# A nanobody against an XRE family regulator

An arginine stands on a helix of our target, an XRE family transcriptional regulator from Actinomycetes, offering its positive charge beside a patch of leucines and prolines. What should a nanobody bring to such a surface? Every structure and binding effect here is computed rather than measured.

Target sequence: MVTEQNSPHERWVPGAGRDNEEVRAGREEARLAFELGTAVRKRRLALGLTQEELARRAGLTQPALSRLESGGPTPTIGVLDRLAHALGAKLKVEFTDAA

Starting nanobody: EVQLVESGGGLVQAGGFLRLSCELRGSISGLYTMAWFRQAPGKEREFVAGMDWDADYAEFVKGRFTISRDNAKSTVYLQMSSLKPEDTAIYFCARSRDPLLLVFPEDYDYWGRGTQVTVSS

Predicted complex (target, then binder):
């Protein structure tokens, strides 16, 4: 899904407030993907694993793992859980209040 | 209903070429990836090539096979060159809902019926 952040048509448009939800959702999705990728990379490095070795354990190609670590697409929960196990970790999902 | 239709297999001599096609028919929504697997007699299905945002290939076919996509036709192609007798197998097209390219066959939820590729010496 494409979200425009710096579109020249966003300066002042009637209904701009209605688009704030989509822009904020897109930024949060990108932030979460980046945080996940960073966490995977940090744990992999702490274990001394190459991307190739971790990808092999998790059933990914090495380029797919590299994209994940760089904040790319997030895998399905099943694949994410398999990735966590390969990293000696447990997958925990919580919903917290949005404060 | 989703259906995968392969075509393009056949008998070729070593060093030859084949182009496999896989058309995805049915409702196509959301993210998905497509991949080619193969299965020789008595062996397990193994990943050959696949495509998410970019193409990627099993080591044993790098430099010889090229995967491409025509989104208007919902079709992926596998261009096979420098074929060897070891490439003889049934080739299957498969689809996964995961946005990252996966190499385990059990991660794919739809499969074509397969197309036979036979490479003679």
């Amino acid at each position: 899904m494409v979200t425009e952040q710096n579109s020249p048509h966003e300066r002042w448009v009637p209904g701009a407030g209605r688009d704030n939800e989509e822009v904020r959702a897109g930024r949060e999705e990108a932030r979460l993907a980046f945080e996940l990728g960073t966490a995977v990379r940090k744990r992999r490095l702490a274990l001394g694993l190459t991307q190739e070795e971790l990808a092999r354990r998790a059933g990914l190609t090495q380029p797919a793992l590299s994209r994940l670590e760089s904040g790319g697409p997030t895998p399905t929960i099943g694949v994410l859980d398999r990735l966590a196990h390969a990293l000696g970790a447990k997958l925990k999902v919580e919903f917290t209040d949005a404060a | 209903e989703v259906q995968l239709v392969e075509s393009g297999g056949g008998l070729v001599q070593a060093g030859g070429f084949l182009r496999l096609s896989c058309e995805l028919r049915g409702s196509i929504s959301g993210l998905y990836t497509m991949a080619w697997f193969r299965q020789a007699p008595g062996k397990e299905r193994e990943f050959v090539a696949g495509m998410d945002w970019d193409a990627d290939y099993a080591e044993f076919v790098k430099g010889r096979f090229t995967i491409s996509r025509d989104n208007a036709k919902s079709t992926v192609y596998l261009q096979m060159s420098s074929l060897k007798p070891e490439d003889t197998a049934i080739y299957f097209c498969a689809r996964s809902r995961d946005p990252l390219l996966l190499v385990f066959p059990e991660d794919y939820d739809y499969w074509g019926r397969g197309t036979q590729v036979t490479v003679s010496s």

Numbering runs sequentially along each chain, without an antibody scheme. That arginine is the target's Arg67, initially paired with Asp52 and Asp54 of the binder's CDR2 loop. The binder's CDR3 stretches across target Pro73 to Thr76, over Gly59 to Thr61, and out to Arg82. Each variant is made from the best design so far, the baseline, and compared with it.

## CDR3 and the two arginines

How does a variant carrying D98I and L100V compare with the baseline in predicted affinity? It falls far short. In CDR3, Asp98 hydrogen-bonds to target Thr76, while Leu100 rests against target Leu60, Ala64, Leu68, Pro73 and Pro75. The variant has no reliable pose. Both new side chains branch near the backbone and may crowd the loop, but we cannot separate their effects.

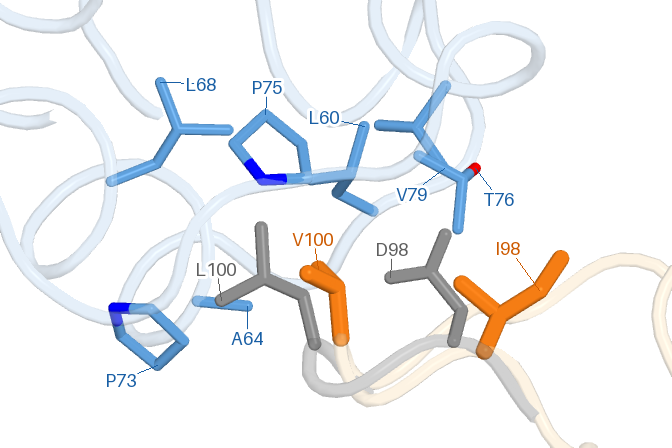
D98I and L100V near target Leu60, Pro75 and Thr76, with old side chains gray, new ones orange and target residues blue. Only one of the repeated predictions is pictured each time, with dashes for its possible hydrogen bonds; the discussion ignores those that don't recur across predictions.

If D107E goes into CDR3, is the modelled complex more or less stable? Much less stable. Asp107 forms a salt bridge with target Arg82, and with glutamate the binder finds no convincing placement. The charge is unchanged, so the extra length may be the trouble.

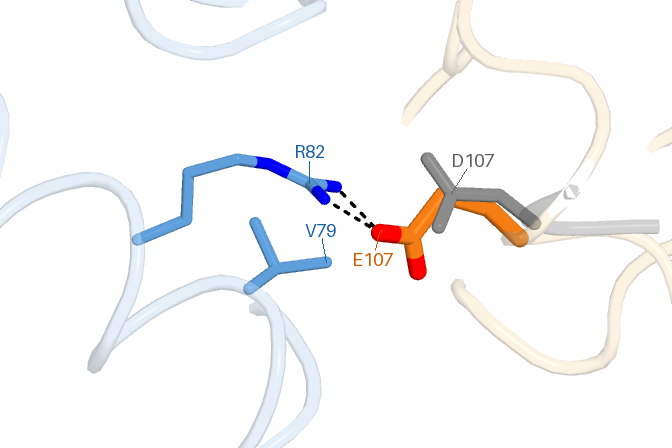
D107E beside target Val79 and Arg82.

Is a variant with D54A and L100N predicted to outperform the baseline? Yes, and it becomes the new baseline. Ala54 gives up the salt bridge and only grazes target Arg67. Asn100 trades leucine's broad packing for a hydrogen bond to the backbone of target Pro73. Satisfying an exposed backbone group could explain the gain, though neither swap is tested alone.

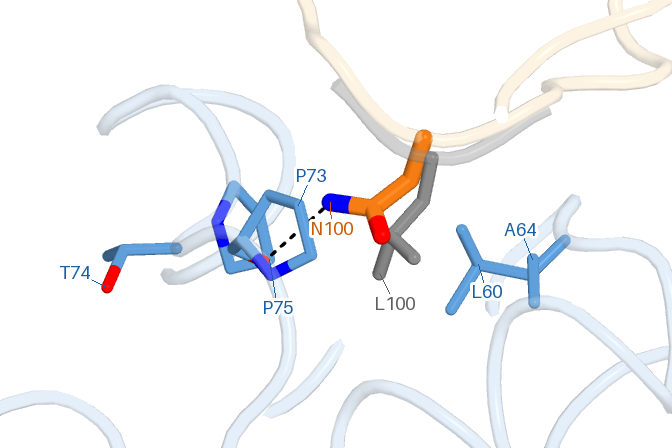
L100N near target Leu60, Pro73 and Pro75, with the old binder laid onto the new pose.

## Around the target's Gly59 and Leu60

Where does L102Y leave the predicted affinity? Far below the baseline. Leu102 of CDR3 lies against target Leu60 and Val79, an aliphatic side chain among its own kind. Tyrosine yields no dependable pose, perhaps because its rigid ring does not fit there.

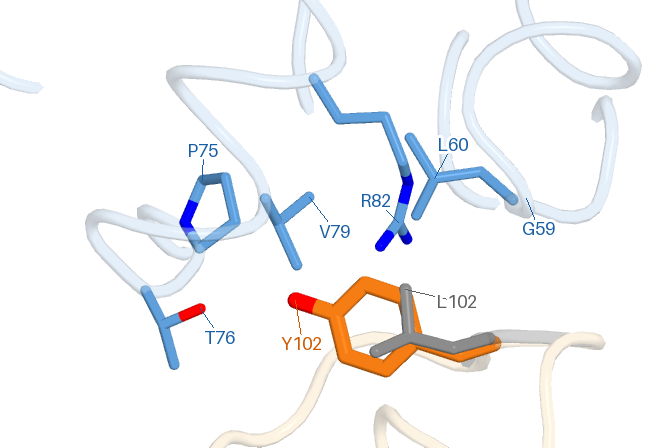
L102Y among target Leu60, Val79 and Arg82.

Next door, would V103Y make the computed complex more or less stable? Far less stable. Val103 touches target Gly59, and their backbones share a hydrogen bond. The variant cannot be placed with confidence; a bulky ring may prevent so close an approach.

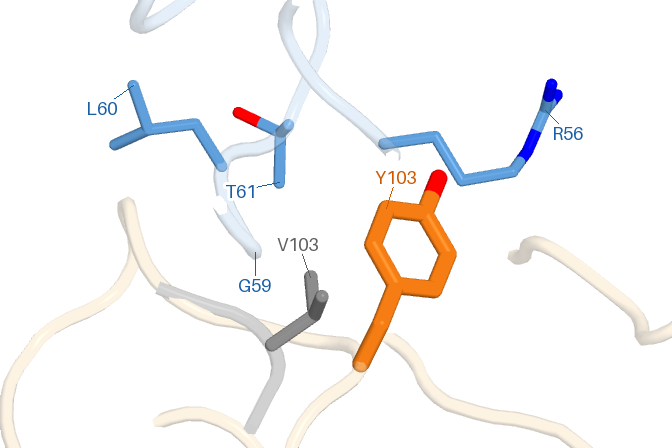
V103Y near target Gly59, Leu60 and Thr61.

Do N100L and L102P together improve predicted binding? No, the variant underperforms. Leu100 packs against target Leu68, Pro73 and Pro75 but cannot make asparagine's hydrogen bond. Pro102 leaves target Val79 and merely brushes Gly59, Leu60 and Arg82. Binder Val103 gains contact with target Leu60, but binder Leu101 loses its packing and backbone hydrogen bond with target Thr61, suggesting that proline distorts the loop.

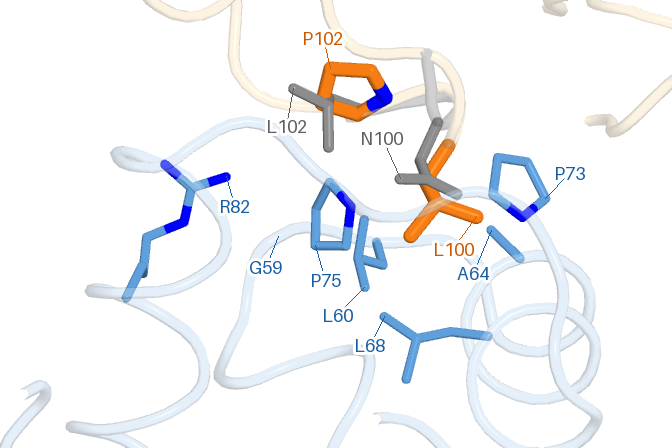
N100L and L102P around target Leu60, Leu68 and Pro73.

## CDR2 and CDR3 across the site

How does the D52G and D107G variant compare in expected affinity? It falls well short, with no trustworthy pose. The swaps remove the aspartates paired with target Arg67 and Arg82, and glycines also loosen the backbone. Either change could be responsible.

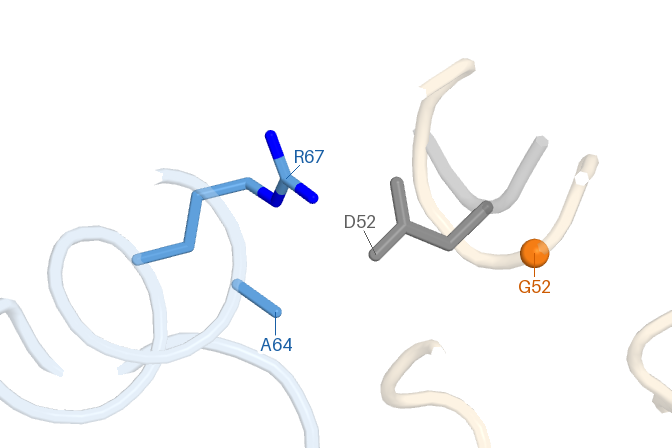
D52G near target Ala64 and Arg67.

With D56L in CDR2, is the predicted complex more or less stable? Much less stable. Asp56 hydrogen-bonds to target Thr61 and lies against both it and Pro63. Leucine is similar in shape but cannot make that bond, which may be why no credible pose emerges.

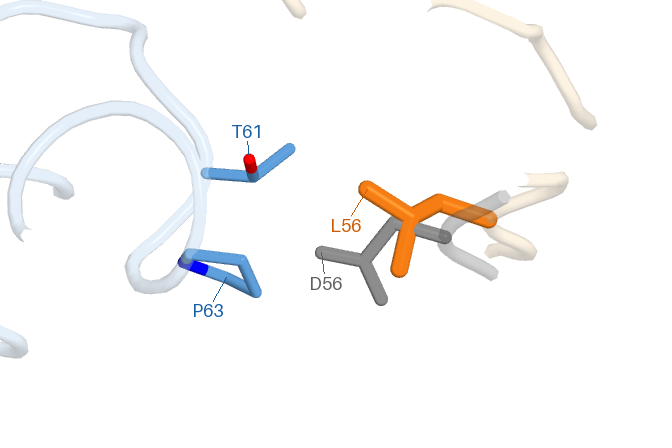
D56L beside target Thr61 and Pro63.

Does pairing P99D with L102P beat the baseline in the predictions? No, it does far worse and lacks a reliable pose. Binder Pro99 normally meets target Pro73, and Leu102 covers target Leu60 and Val79. Moving the loop's proline while adding a charge plausibly upsets both its shape and its packing.

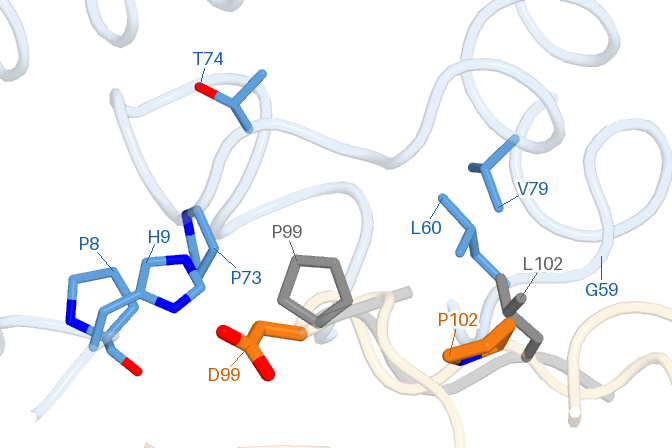
P99D and L102P near target Leu60, Pro73 and Val79.

What do W53R and F104G do to predicted affinity? The variant matches the baseline closely, and the baseline stays. In CDR2, Trp53 touches target Arg67 and Pro73, whereas arginine keeps only Pro73. In CDR3, Phe104 covers target Ala58, Gly59 and Arg82, whereas glycine just skims Gly59. Both rings appear dispensable, unless the swaps offset each other.

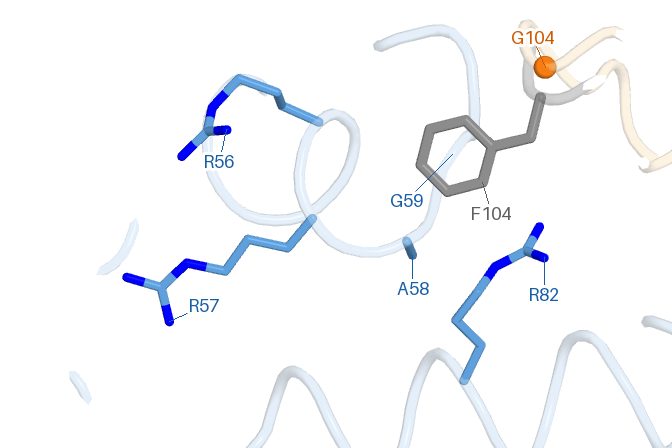
F104G near target Ala58, Gly59 and Arg82.

If D52T and W53Y go in, is the modelled complex more or less stable? Far less stable, with no settled pose. Threonine cannot keep Asp52's salt bridge to target Arg67, and tyrosine replaces the larger ring against target Arg67 and Pro73. Since position 53 has already accepted arginine, suspicion leans toward the swap at 52.

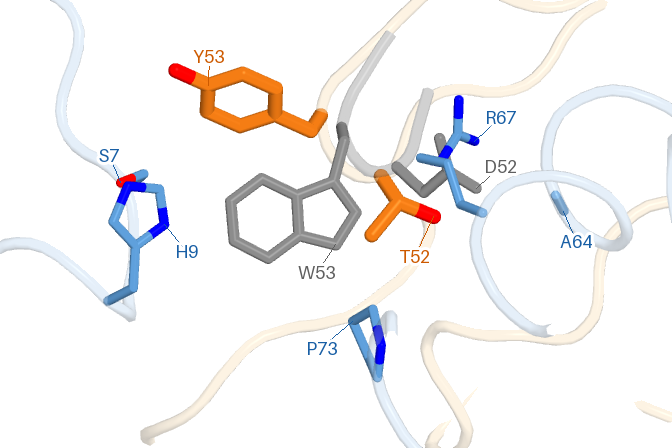
D52T and W53Y near target Arg67 and Pro73, with the variant laid onto the earlier design's pose.

Is the L31I and N100Q variant expected to outperform the baseline? No, it underperforms. Position 31, in CDR1, has no consistent target contact before or after. Gln100 keeps the hydrogen bond to target Pro73 and adds packing on Leu60, Ala64, Leu68 and Pro75, while binder Pro99 also reaches that Pro75. These richer contacts do not explain the loss.

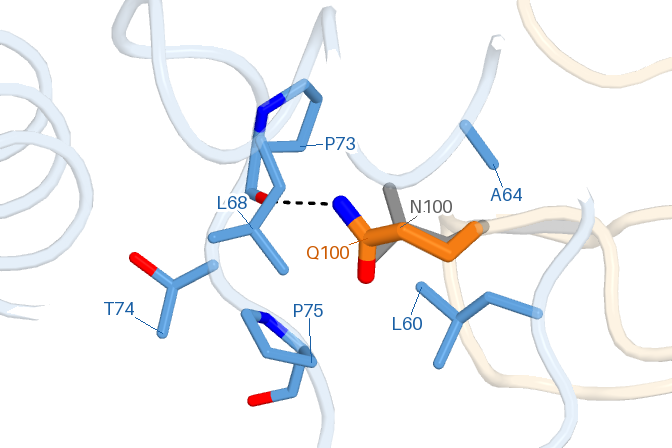
N100Q among target Leu60, Leu68, Pro73 and Pro75.

How do A54D and L102G fare in predicted affinity? They fall short of the baseline. Asp54 restores the salt bridge to target Arg67, but Gly102 loses target Val79 and scarcely meets Gly59 and Leu60. The pose shifts, bringing binder Leu31 against target Pro73. The missing leucine is the likelier cause, since every replacement at 102 has accompanied a setback.

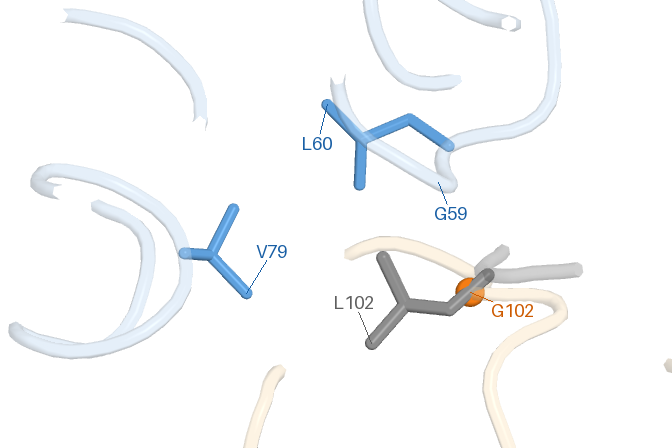
L102G near target Gly59, Leu60 and Val79.

## The target's Arg82 and Thr76

Would D107W make the computed complex more or less stable? Less stable. Tryptophan spreads over target Gly78, Val79 and Arg82, but the salt bridge is gone. Given glutamate's much larger loss, this position seems to favor aspartate's particular combination of charge and short reach.

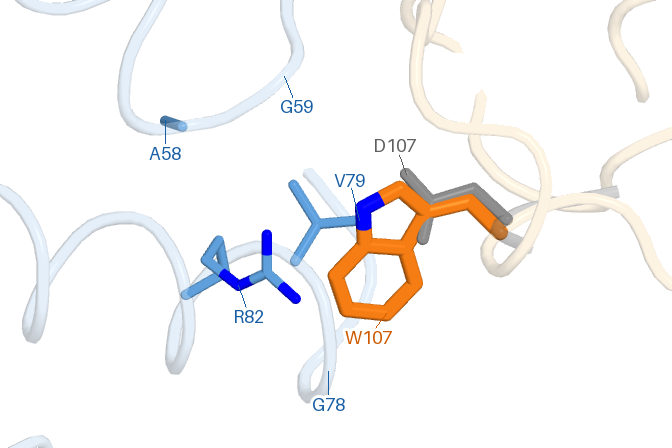
D107W against target Gly78, Val79 and Arg82.

Does D98Q outperform the baseline in predicted binding? No, it does worse. Gln98 still touches and hydrogen-bonds to target Thr76, but loses aspartate's bond to that residue's backbone and its contact with Pro75. Binder Asn100 picks up target Pro75, while binder Pro99 leaves target Pro73. The loop apparently resettles less favorably.

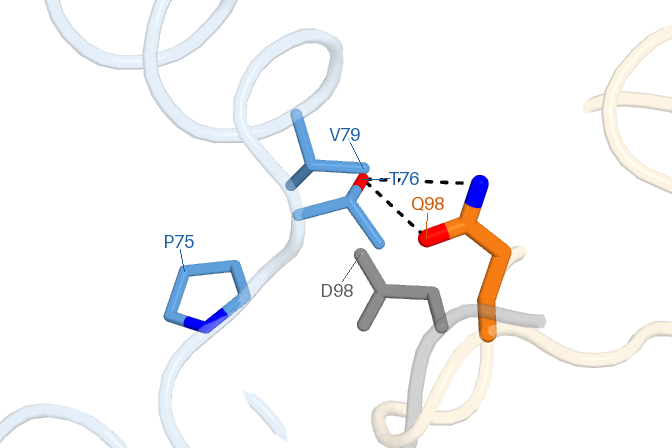
D98Q near target Pro75 and Thr76.

How does D98V compare in expected affinity? It falls far short, and the binder cannot be confidently positioned. Valine offers nothing in place of Asp98's hydrogen bonds to target Thr76. Like the earlier isoleucine, it branches near the backbone, a shape this position may not tolerate.

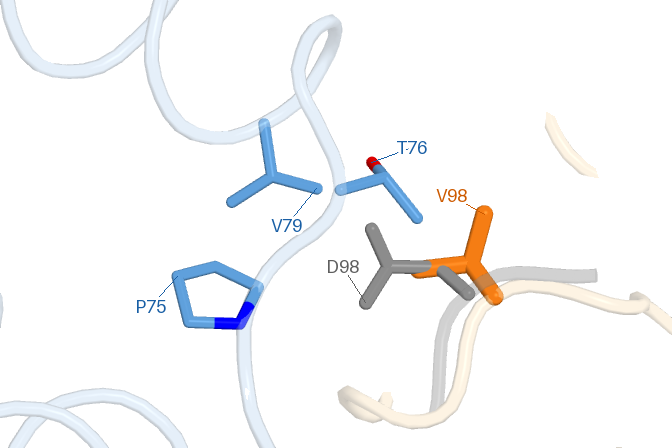
D98V near target Pro75, Thr76 and Val79.

With D98K, is the predicted complex more or less stable? More stable, so this variant becomes the baseline. Lys98 simply leans on target Thr76, without aspartate's hydrogen bonds, and the pose shifts. Binder Pro99 moves from target Pro73 to Pro75, and Asn100 gains target Leu60 and Pro75. Binder Asp52 loses its salt bridge to target Arg67, and Leu101 its packing on target Thr61. Lysine's flexible chain may allow a better seating, but the contacts alone do not account for the gain.

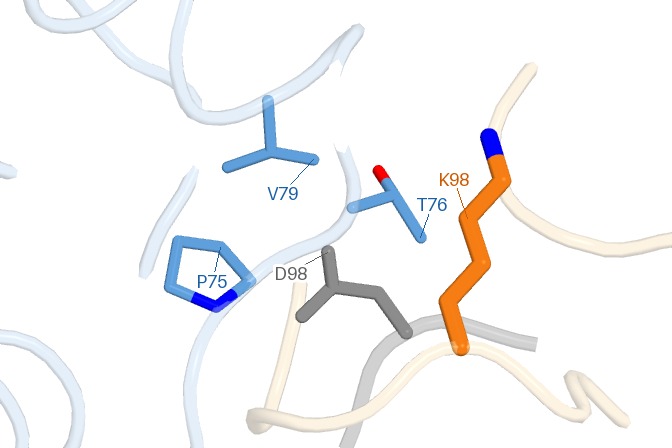
D98K near target Pro75 and Thr76.

## The target's Thr61 and Arg67

Do A54D and L101I together outperform the baseline in the predictions? Yes, and both are carried forward. Where alanine only grazed target Arg67, Asp54 packs against it and forms a salt bridge. In CDR3, Ile101 keeps the backbone hydrogen bond to target Thr61 and adds packing there as the pose shifts again. Each swap plausibly repairs something lost with Lys98, but their shares are unknown.

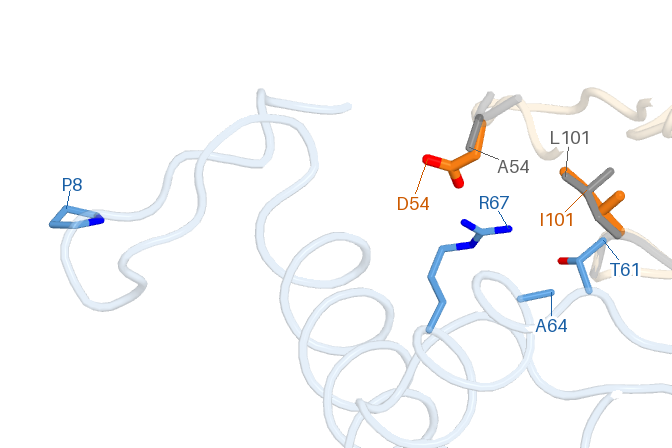
A54D and L101I near target Thr61 and Arg67.

How does D54W compare with the baseline in predicted affinity? It matches closely, so Asp54 stays. Tryptophan packs against target Arg67 without a salt bridge, and binder Pro99 loses contact with target Pro75. An aromatic face can pair well with arginine, which may make up for the missing charge.

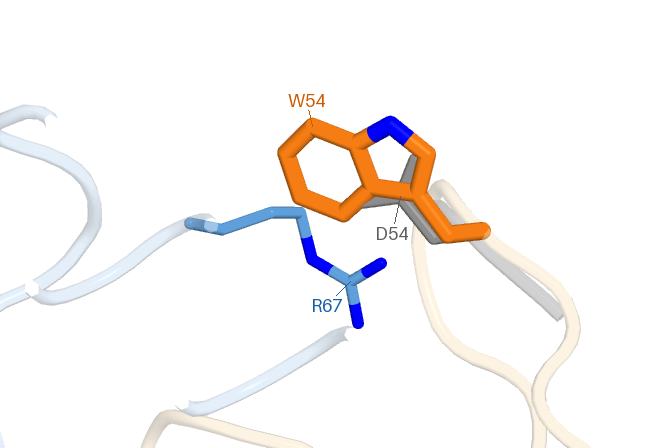
D54W beside target Arg67.

## What this target asks of a binder

The best design carries D98K, L100N and L101I, with Asp54 back as it began, and is predicted to bind far better than the starting nanobody.

Final sequence: EVQLVESGGGLVQAGGFLRLSCELRGSISGLYTMAWFRQAPGKEREFVAGMDWDADYAEFVKGRFTISRDNAKSTVYLQMSSLKPEDTAIYFCARSRKPNILVFPEDYDYWGRGTQVTVSS

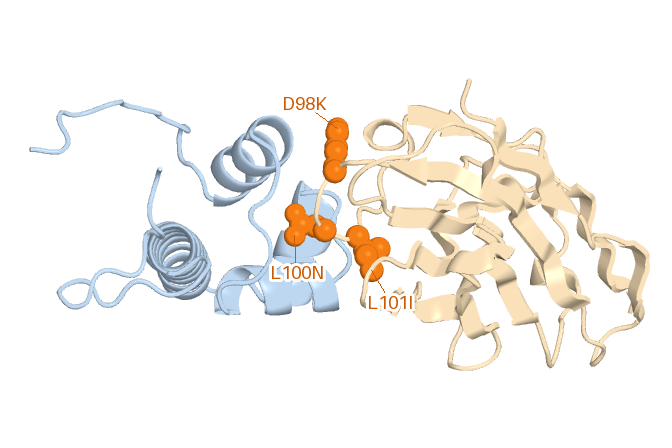
The whole final complex, with the target pale blue, the binder pale orange and side chains that differ from the start as orange spheres.

The predictions favor a CDR3 that follows the target's backbone, with hydrogen bonds from Asn100 to target Pro73, Ile101 to target Thr61, and Val103 to target Gly59. They favor modest aliphatic side chains from 101 to 103, especially Leu102 against target Leu60 and Val79, and lysine at 98 beside target Thr76.

On either side, they favor aspartates: Asp107 for target Arg82, and Asp56 for target Thr61 and, in the final pose, Arg67. Position 54 accepts aspartate or tryptophan, and the rings at 53 and 104 appear negotiable. Asp52 is prudent to keep, although its salt bridge disappears and it was only ever replaced alongside another swap.

The predictions disfavor tyrosine at 102 or 103, valine or glutamine at 98, leucine at 56, and glutamate or tryptophan at 107. Proline or glycine at 102 and isoleucine at 98 also look risky, on the evidence of paired swaps. Here, extra contacts alone are a poor guide to predicted binding.